# A nanobody interface on a Pseudomonadota outer membrane protein

The nanobody covered a surface of strands and adjoining loops on its target, an outer membrane protein from Pseudomonadota. All structures and binding effects described here were computed, not measured.

Target sequence: MRTKIAAAWLAALVPFASLASTSIQIDARQNCLATVFGKVSNGASATFQLAPGRYVVSIASNNMSCSGGSLTNGCLIDTVMLQGGNGNSHWGVAINRPTVVDVPSTSGLFAYVSDDVCSDNTGQATLLIQTAY

Starting nanobody: EVQLLESGGGEVQPGGSLRLSCAASGFNFSFSDMSWYRQAPGKQREWVSTIYAQGKTAYAESVKGRFTISRDNAKNTLYLQMSSLRAEDTAVYYCATLRILISGDAEETTTYWGQGTLVTVKP

This is the structural model for those sequences.
């Protein structure tokens, strides 16, 4: 037992690699920022934190829909905006497919959808964040 | 630095068409929502159209059905296809983007503007 764990003080440095994942729920109305007319209004971004590292970020279980300023009902929202960092290290990325995201330092992360009218949005998506090796 | 450079303006007869372009640099274009505004002589600048990073489009009522906004993320270029032009469409057209910086509970916004391109619809 200790002979296999006797690399153990070294084995505390050997992770049994497993996929670490974080799921963040994005609500198409509550997490919507309206950006028409040079103003940001309505909801608030979903907030979370990640340790510095490389991640693959994707959208799962998405049924978000808008009817915004379009005359077309039932438009699909397939993109989540993601921001992080502070000051000179600030970054942003649009997520509409599995995307590699490098998080350079511990900071708050903010996820939202952009629309011209947030109040007629419906549905939710899961932002899935997995550690990349 | 953010740069937005419009082109494609000119004179056109009523009912004619023009295509405006806006070359963008100095920011993450594919992450950004992009807009067209216009300012007619003696009037305030008014919103024309927005294309979101996700590709959704929105239009002012006065231009719906006549103008089409589009983007090419590979070329960092925003477009406005204008058709069925009328005298009231005469204006300087501006490319714009709103940069939203979120930190904690604070939201900071800055609007960046191009220099404008003149569209004149002759009688």
């Amino acid at each position: 037992m200790r002979t296999k764990i006797a690399a153990a003080w070294l084995a505390a440095l050997v992770p049994f690699a497993s996929l670490a994942s974080t799921s963040i729920q994005i609500d198409a109305r509550q997490n919507c920022l309206a950006t028409v007319f040079g103003k940001v209004s309505n909801g608030a971004s979903a907030t979370f934190q990640l340790a510095p590292g490389r991640y693959v970020v994707s959208i799962a279980s998405n049924n978000m829909s808008c009817s915004g300023g379009s005359l077309t009902n039932g438009c699909l929202i397939d993109t989540v905006m993601l921001q992080g960092g502070n000051g000179n290290s600030h970054w942003g990325v649009a997520i509409n497919r599995p995307t590699v995201v490098d998080v350079p330092s511990t900071s708050g992360l903010f996820a939202y959808v952009s629309d011209d009218v947030c109040s007629d949005n419906t549905g939710q998506a899961t932002l899935l964040i997995q550690t990349a090796y | 630095e953010v740069q937005l450079l419009e082109s494609g303006g000119g004179e056109v007869q009523p009912g004619g068409s023009l295509r405006l372009s806006c070359a963008a640099s100095g920011f993450n274009f594919s992450f950004s929502d992009m807009s067209w505004y216009r300012q007619a002589p003696g009037k305030q600048r008014e919103w024309v159209s927005t294309i979101y990073a996700q590709g959704k489009t929105a239009y002012a009522e006065s231009v719906k059905g006549r103008f089409t906004i589009s983007r090419d993320n590979a070329k960092n270029t925003l477009y406005l296809q204008m058709s069925s032009l009328r005298a009231e469409d005469t204006a300087v057209y501006y490319c714009a983007t709103l940069r939203i910086l979120i930190s904690g509970d604070a939201e900071e916004t800055t609007t960046y503007w191009g220099q404008g391109t003149l569209v004149t619809v002759k009688p």

Residues are numbered sequentially along each chain, not by an antibody scheme. Each trial changed the incumbent, the best design so far, and was compared with it.

## Contacts across the three CDR loops

Trial 1 changed binder tyrosine 52 to isoleucine in CDR2. The tyrosine lay against target Ser114, Asp115 and Asp116 and hydrogen-bonded to the Asp116 backbone. The mutant was expected to bind about as well as the incumbent, which stayed. Isoleucine only grazed target Val36 and Ser114, although a new contact between binder Ile100 and target Leu33 may have compensated.

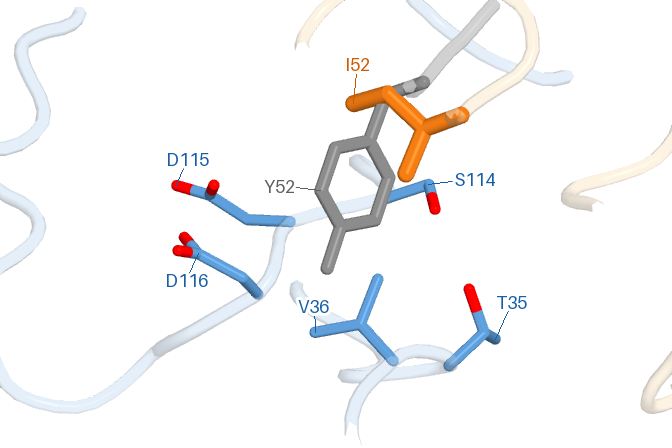
Tyrosine 52 (gray) to isoleucine (orange), with target Val36, Ser114, Asp115 and Asp116 (blue). Each close-up shows one of several predicted models, with close polar atoms joined by dashes; the description keeps to bonds found in a majority of the models.

Trial 2 changed binder leucine 98 to arginine in CDR3, where leucine touched target Thr35 and Gly38. The prediction was an improvement, and the change was carried forward. Arginine kept the Thr35 contact and hydrogen-bonded to the target backbone at Ala34, Val36 and Lys39. Binder Tyr37 replaced Trp47 against target Phe37, while binder Lys56 lost its salt bridge to target Asp116. A better fit along the loop around Phe37 probably explained the gain.

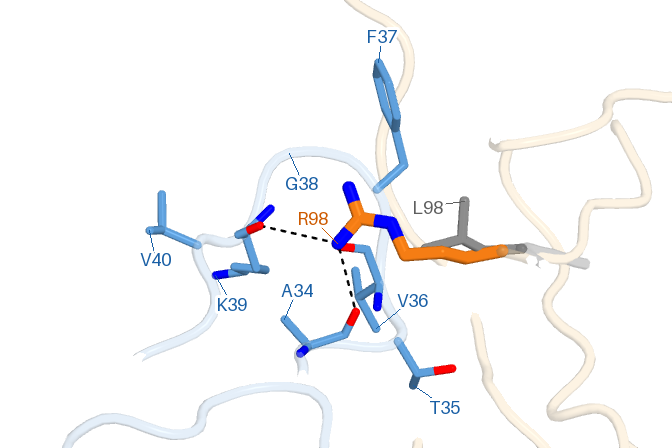
Leucine 98 to arginine, with target Ala34 through Val40.

Trial 3 altered the binder by changing aspartate 33 to tyrosine in CDR1. The aspartate hydrogen-bonded to target Thr35 and Ser114. The predicted grip loosened sharply. The variant could not be placed reliably, perhaps because a bulky ring could not reproduce that compact polar bridge.

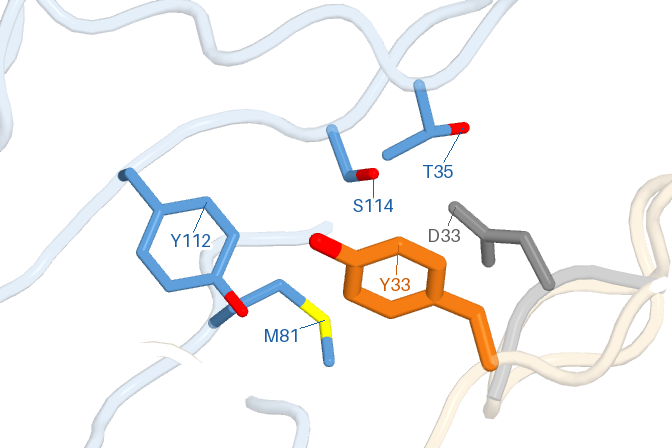
Aspartate 33 to tyrosine, with target Thr35 and Ser114.

Trial 4 evaluated binder phenylalanine 31 to histidine. This CDR1 ring rested on target Met81, Gln83, Gly92, Val93 and Ala94. The computed effect was strongly unfavorable. No dependable binding arrangement emerged, suggesting that this largely nonpolar strand surface suited the more polar histidine poorly.

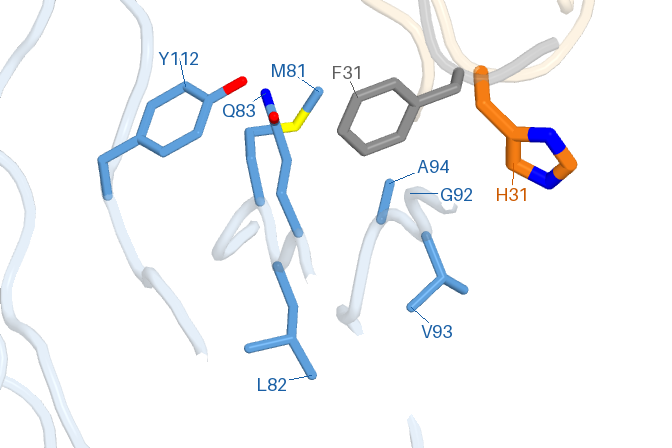
Phenylalanine 31 to histidine, overlaid on the earlier pose, with target Met81, Gln83 and Val93.

Trial 5 changed binder glutamine 54 to aspartate, at a CDR2 position touching target Thr79. Predicted binding was judged far worse. The complex had no well-defined geometry; aspartate may have been too short for the contact, or its charge unwelcome near target Asp78.

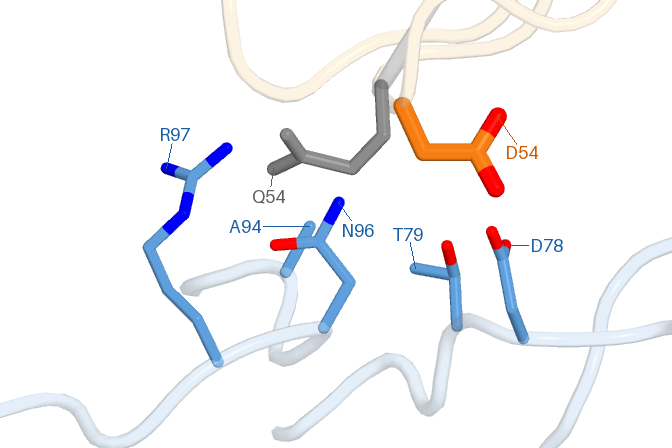
Glutamine 54 to aspartate, overlaid on the earlier pose, with target Asp78, Thr79 and Asn96.

## CDR2 and the target's aspartate pair

Trial 6 changed binder lysine 56 to arginine. In the incumbent, lysine only brushed target Leu76. The variant showed greatly improved predicted binding and became the incumbent. Arginine formed a salt bridge with target Asp115 and a hydrogen bond to the Ser114 backbone, and binder Tyr52 gained a hydrogen bond to Asp115. The charge was unchanged, so the advantage probably lay in arginine's reach and multiple hydrogen-bond donors.

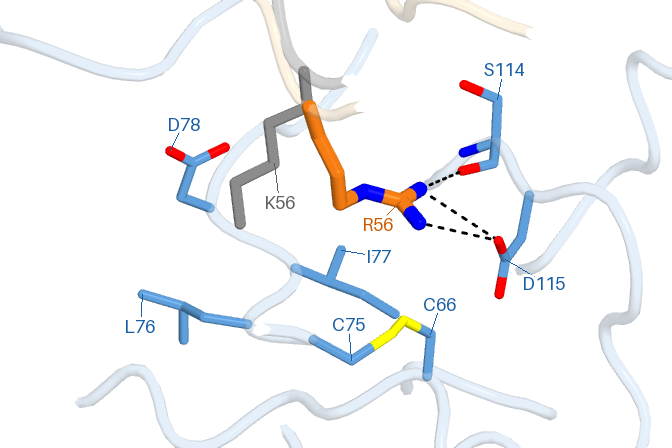
Lysine 56 to arginine, with target Leu76, Ser114 and Asp115.

Trial 7 changed binder alanine 58 to lysine, where alanine scarcely reached target Asp116. The mutant was expected to bind more avidly than the incumbent and replaced it. Lysine lay against Asp116 and formed salt bridges with both it and Asp115, apparently supplying the length and charge to complement this acidic patch.

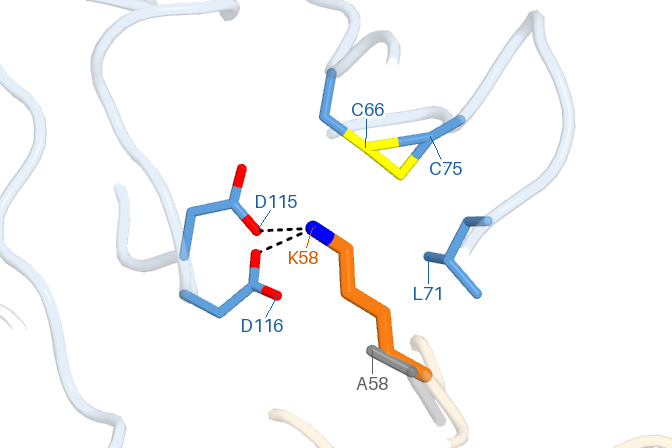
Alanine 58 to lysine, with target Asp115 and Asp116.

## The strand face and its borders

Trial 8 changed binder isoleucine 100 to glutamine in CDR3. Isoleucine contacted target Leu33 and Thr35, and its backbone hydrogen-bonded to target Gln83. The prediction was a large regression. No reliable placement was found, consistent with a need for nonpolar packing here.

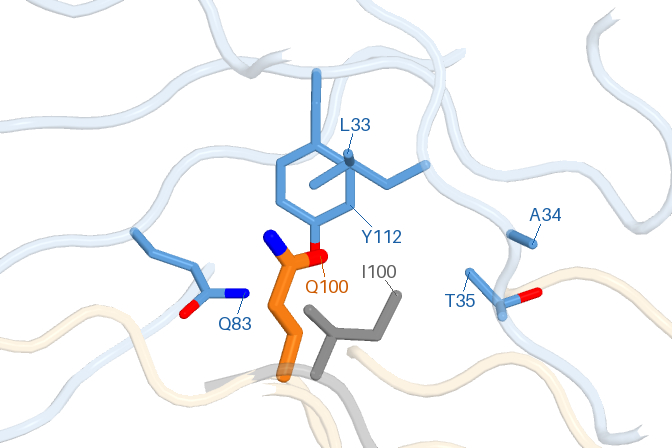
Isoleucine 100 to glutamine, with target Leu33, Thr35 and Gln83.

Trial 9 altered the binder by changing arginine 56 to asparagine. The arginine bonded to target Asp115 and the Ser114 backbone. The modelled grip became much looser. Asparagine only skimmed target Leu76 and Asp78. Like the earlier lysine, it missed arginine's two bonds, which likely explained the loss.

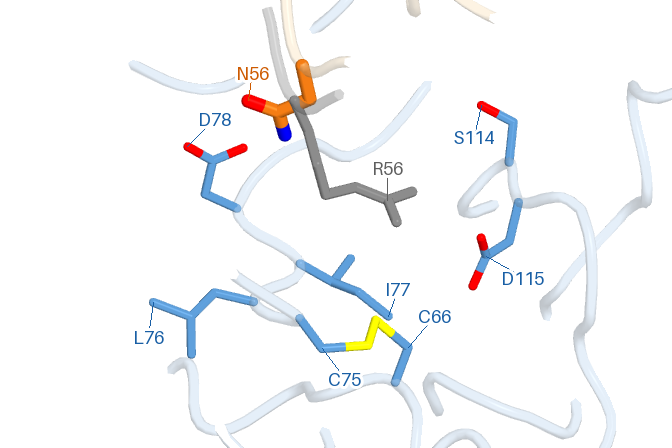
Arginine 56 to asparagine, with target Leu76, Asp78, Ser114 and Asp115.

Trial 10 evaluated binder isoleucine 102 to histidine. This CDR3 residue sat against target Gln83, Phe110 and Tyr112, with a backbone hydrogen bond to Gln83. The computed effect was highly unfavorable. Histidine kept Phe110 and hydrogen-bonded to target Ser45 and Gln83, but lost the backbone bond and Tyr112. Binder Phe31 also lost target Gln83 and Ala94. The new polar bonds apparently could not replace that packing.

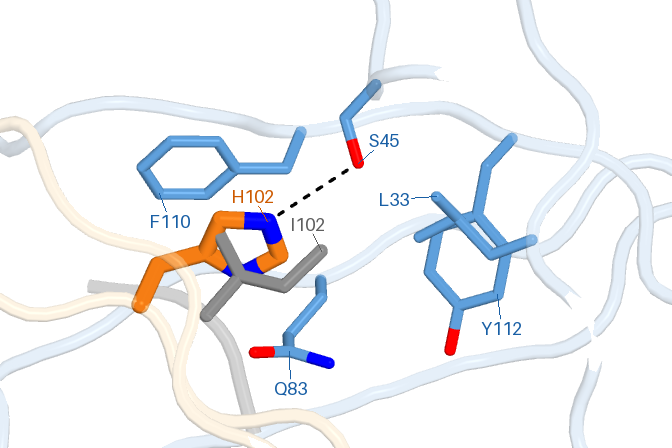
Isoleucine 102 to histidine, with target Ser45, Gln83, Phe110 and Tyr112.

Trial 11 changed binder leucine 101 to isoleucine, where leucine lightly touched target Gln83 and His90. Predicted binding was judged much worse. Isoleucine rested against His90, so the contacts did not explain the result.

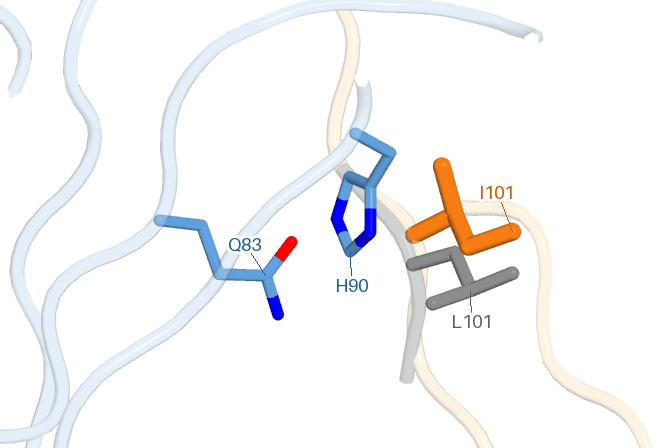
Leucine 101 to isoleucine, with target Gln83 and His90.

Trial 12 changed binder aspartate 33 to glycine, at the position linking target Thr35 and Ser114. The variant showed greatly reduced predicted binding and could not be positioned with confidence. Since tyrosine had also failed, loss of the carboxylate's hydrogen bonds was a likelier shared cause than size.

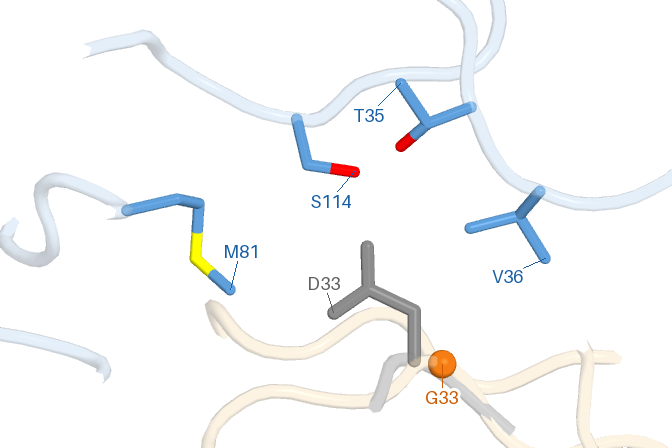
Aspartate 33 to glycine, with target Thr35 and Ser114.

Trial 13 changed binder isoleucine 102 to methionine, at its seat against target Gln83, Phe110 and Tyr112. The mutant was expected to bind far less avidly. Methionine retained the backbone bond and both aromatic contacts, but not the packing against Gln83. Binder Arg98 lost its bond to target Lys39, and binder Thr111 left target Phe37. Together with the histidine result, this suggested that isoleucine's branched shape mattered beyond its hydrophobicity.

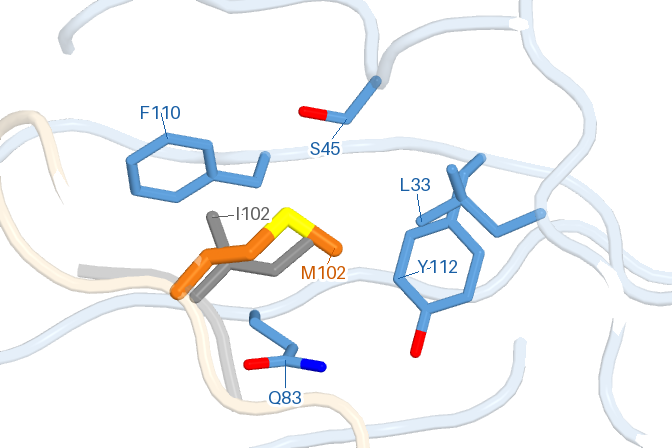
Isoleucine 102 to methionine, with target Gln83, Phe110 and Tyr112.

## The target loops facing CDR2 and CDR3

Trial 14 changed binder lysine 58 to phenylalanine. The lysine paired with target Asp115 and Asp116. The prediction was a steep regression from the incumbent. The ring made only glancing contact with target Cys66, Cys75 and Asp115, probably too little to replace two salt bridges.

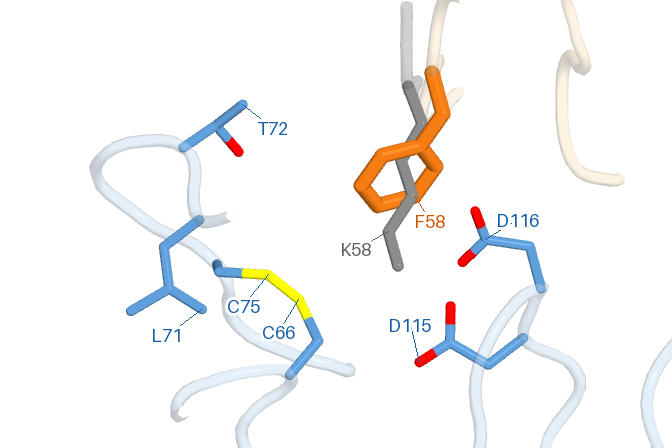
Lysine 58 to phenylalanine, with target Cys66, Cys75, Asp115 and Asp116.

Trial 15 altered the binder by changing tyrosine 59 to histidine, at a CDR2 position without persistent target contact. The predicted grip stayed about the same, and the incumbent was retained. Histidine also lacked a steady partner, which likely explained the tolerance.

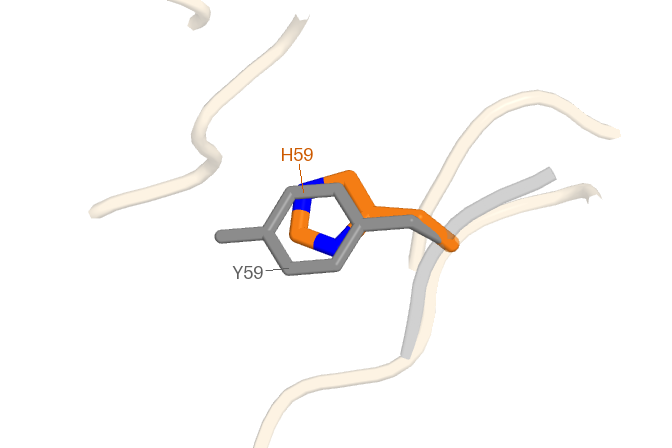
Tyrosine 59 to histidine, with no target residue near enough to draw.

Trial 16 evaluated binder tyrosine 52 to asparagine. The tyrosine touched target Ser114 and Asp115 and bonded to the Asp116 backbone. The computed effect was strongly unfavorable. Asparagine held no lasting contact, and binder Asn28, Ala53 and Arg56 lost their links to target Gly92, Met81 and Ser114, respectively. Isoleucine had been tolerated, albeit in an earlier design, so nonpolar bulk here may have supported the surrounding interface.

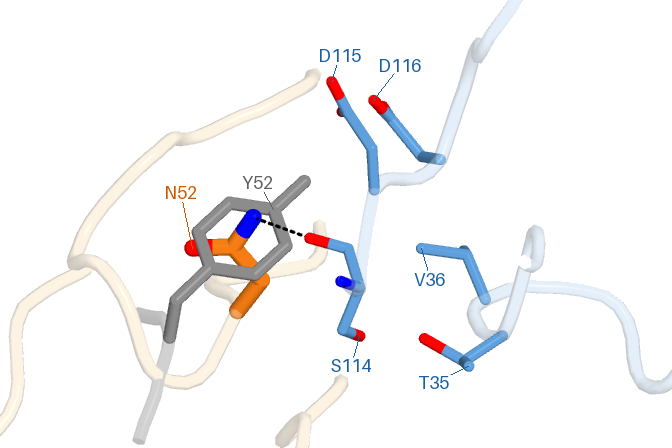
Tyrosine 52 to asparagine, with target Ser114, Asp115 and Asp116.

Trial 17 changed binder arginine 98 to valine. Arginine touched target Thr35 and bonded to the Val36 and Lys39 backbones. Predicted binding was judged roughly equivalent, and arginine stayed. Valine nestled against target Thr35, Val36 and Phe37; binder Glu107 gained contact with target Leu33, while binder Tyr37 lost its packing against Phe37. Close packing, which the original leucine had not made with Val36 or Phe37, seemed able to substitute for hydrogen bonds.

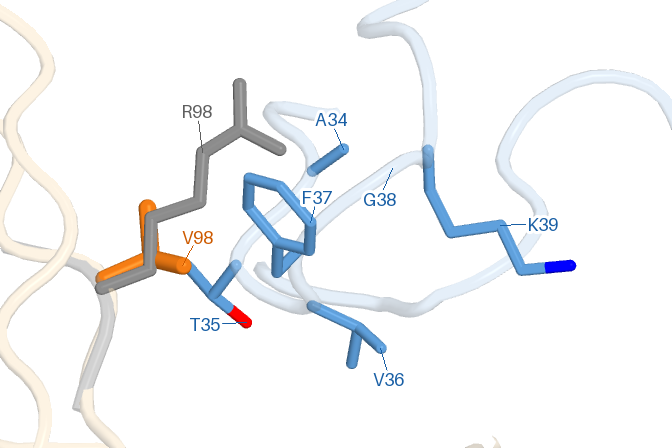
Arginine 98 to valine, with target Ala34 through Lys39.

Trial 18 changed binder lysine 58 to tyrosine, where lysine bridged target Asp115 and Asp116. The variant showed sharply reduced predicted binding. Tyrosine leaned on target Cys75 instead, and binder Ala53 lost target Met81. As with phenylalanine, the missing positive charge was the probable cause.

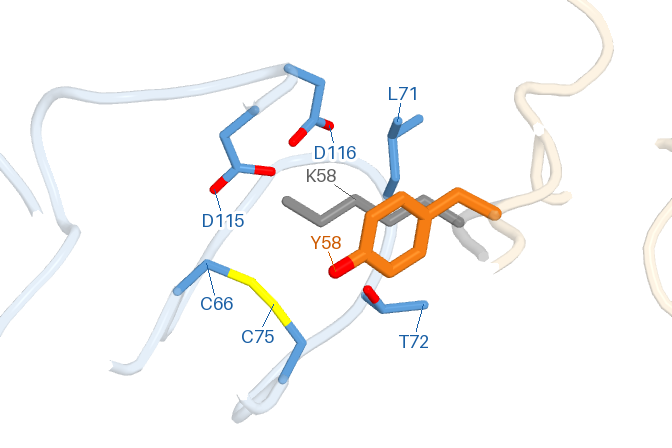
Lysine 58 to tyrosine, with target Cys75, Asp115 and Asp116.

## The whole interface

The best design came from trial 7 and carried leucine 98 to arginine, lysine 56 to arginine and alanine 58 to lysine. It was predicted to bind far better than the starting nanobody, with a confidently modelled interface.

Final nanobody: EVQLLESGGGEVQPGGSLRLSCAASGFNFSFSDMSWYRQAPGKQREWVSTIYAQGRTKYAESVKGRFTISRDNAKNTLYLQMSSLRAEDTAVYYCATRRILISGDAEETTTYWGQGTLVTVKP

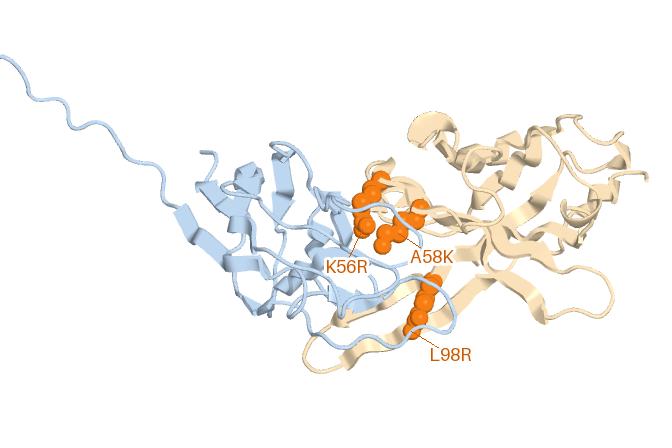
The final complex, with the target pale blue, the binder pale orange and the changed side chains as orange spheres.

The predictions favored a binder that met the target's Asp115 and Asp116 with long, positive side chains, specifically Arg56 and Lys58. On the target's strands they favored nonpolar packing by binder Phe31, Ile100 and Ile102, with binder Asp33 bridging target Thr35 and Ser114. Binder position 98 could engage the target's Thr35–Lys39 loop through either arginine's hydrogen bonds or valine's packing, and position 52 appeared to need nonpolar bulk.

They disfavored polar replacements at binder positions 31, 52, 100 and 102, aspartate at 54, a short neutral residue at 56, aromatic rings at 58 and removal of Asp33. Even conservative changes at binder Leu101 and Ile102 carried large predicted costs, so side-chain shape in this part of CDR3 was best preserved.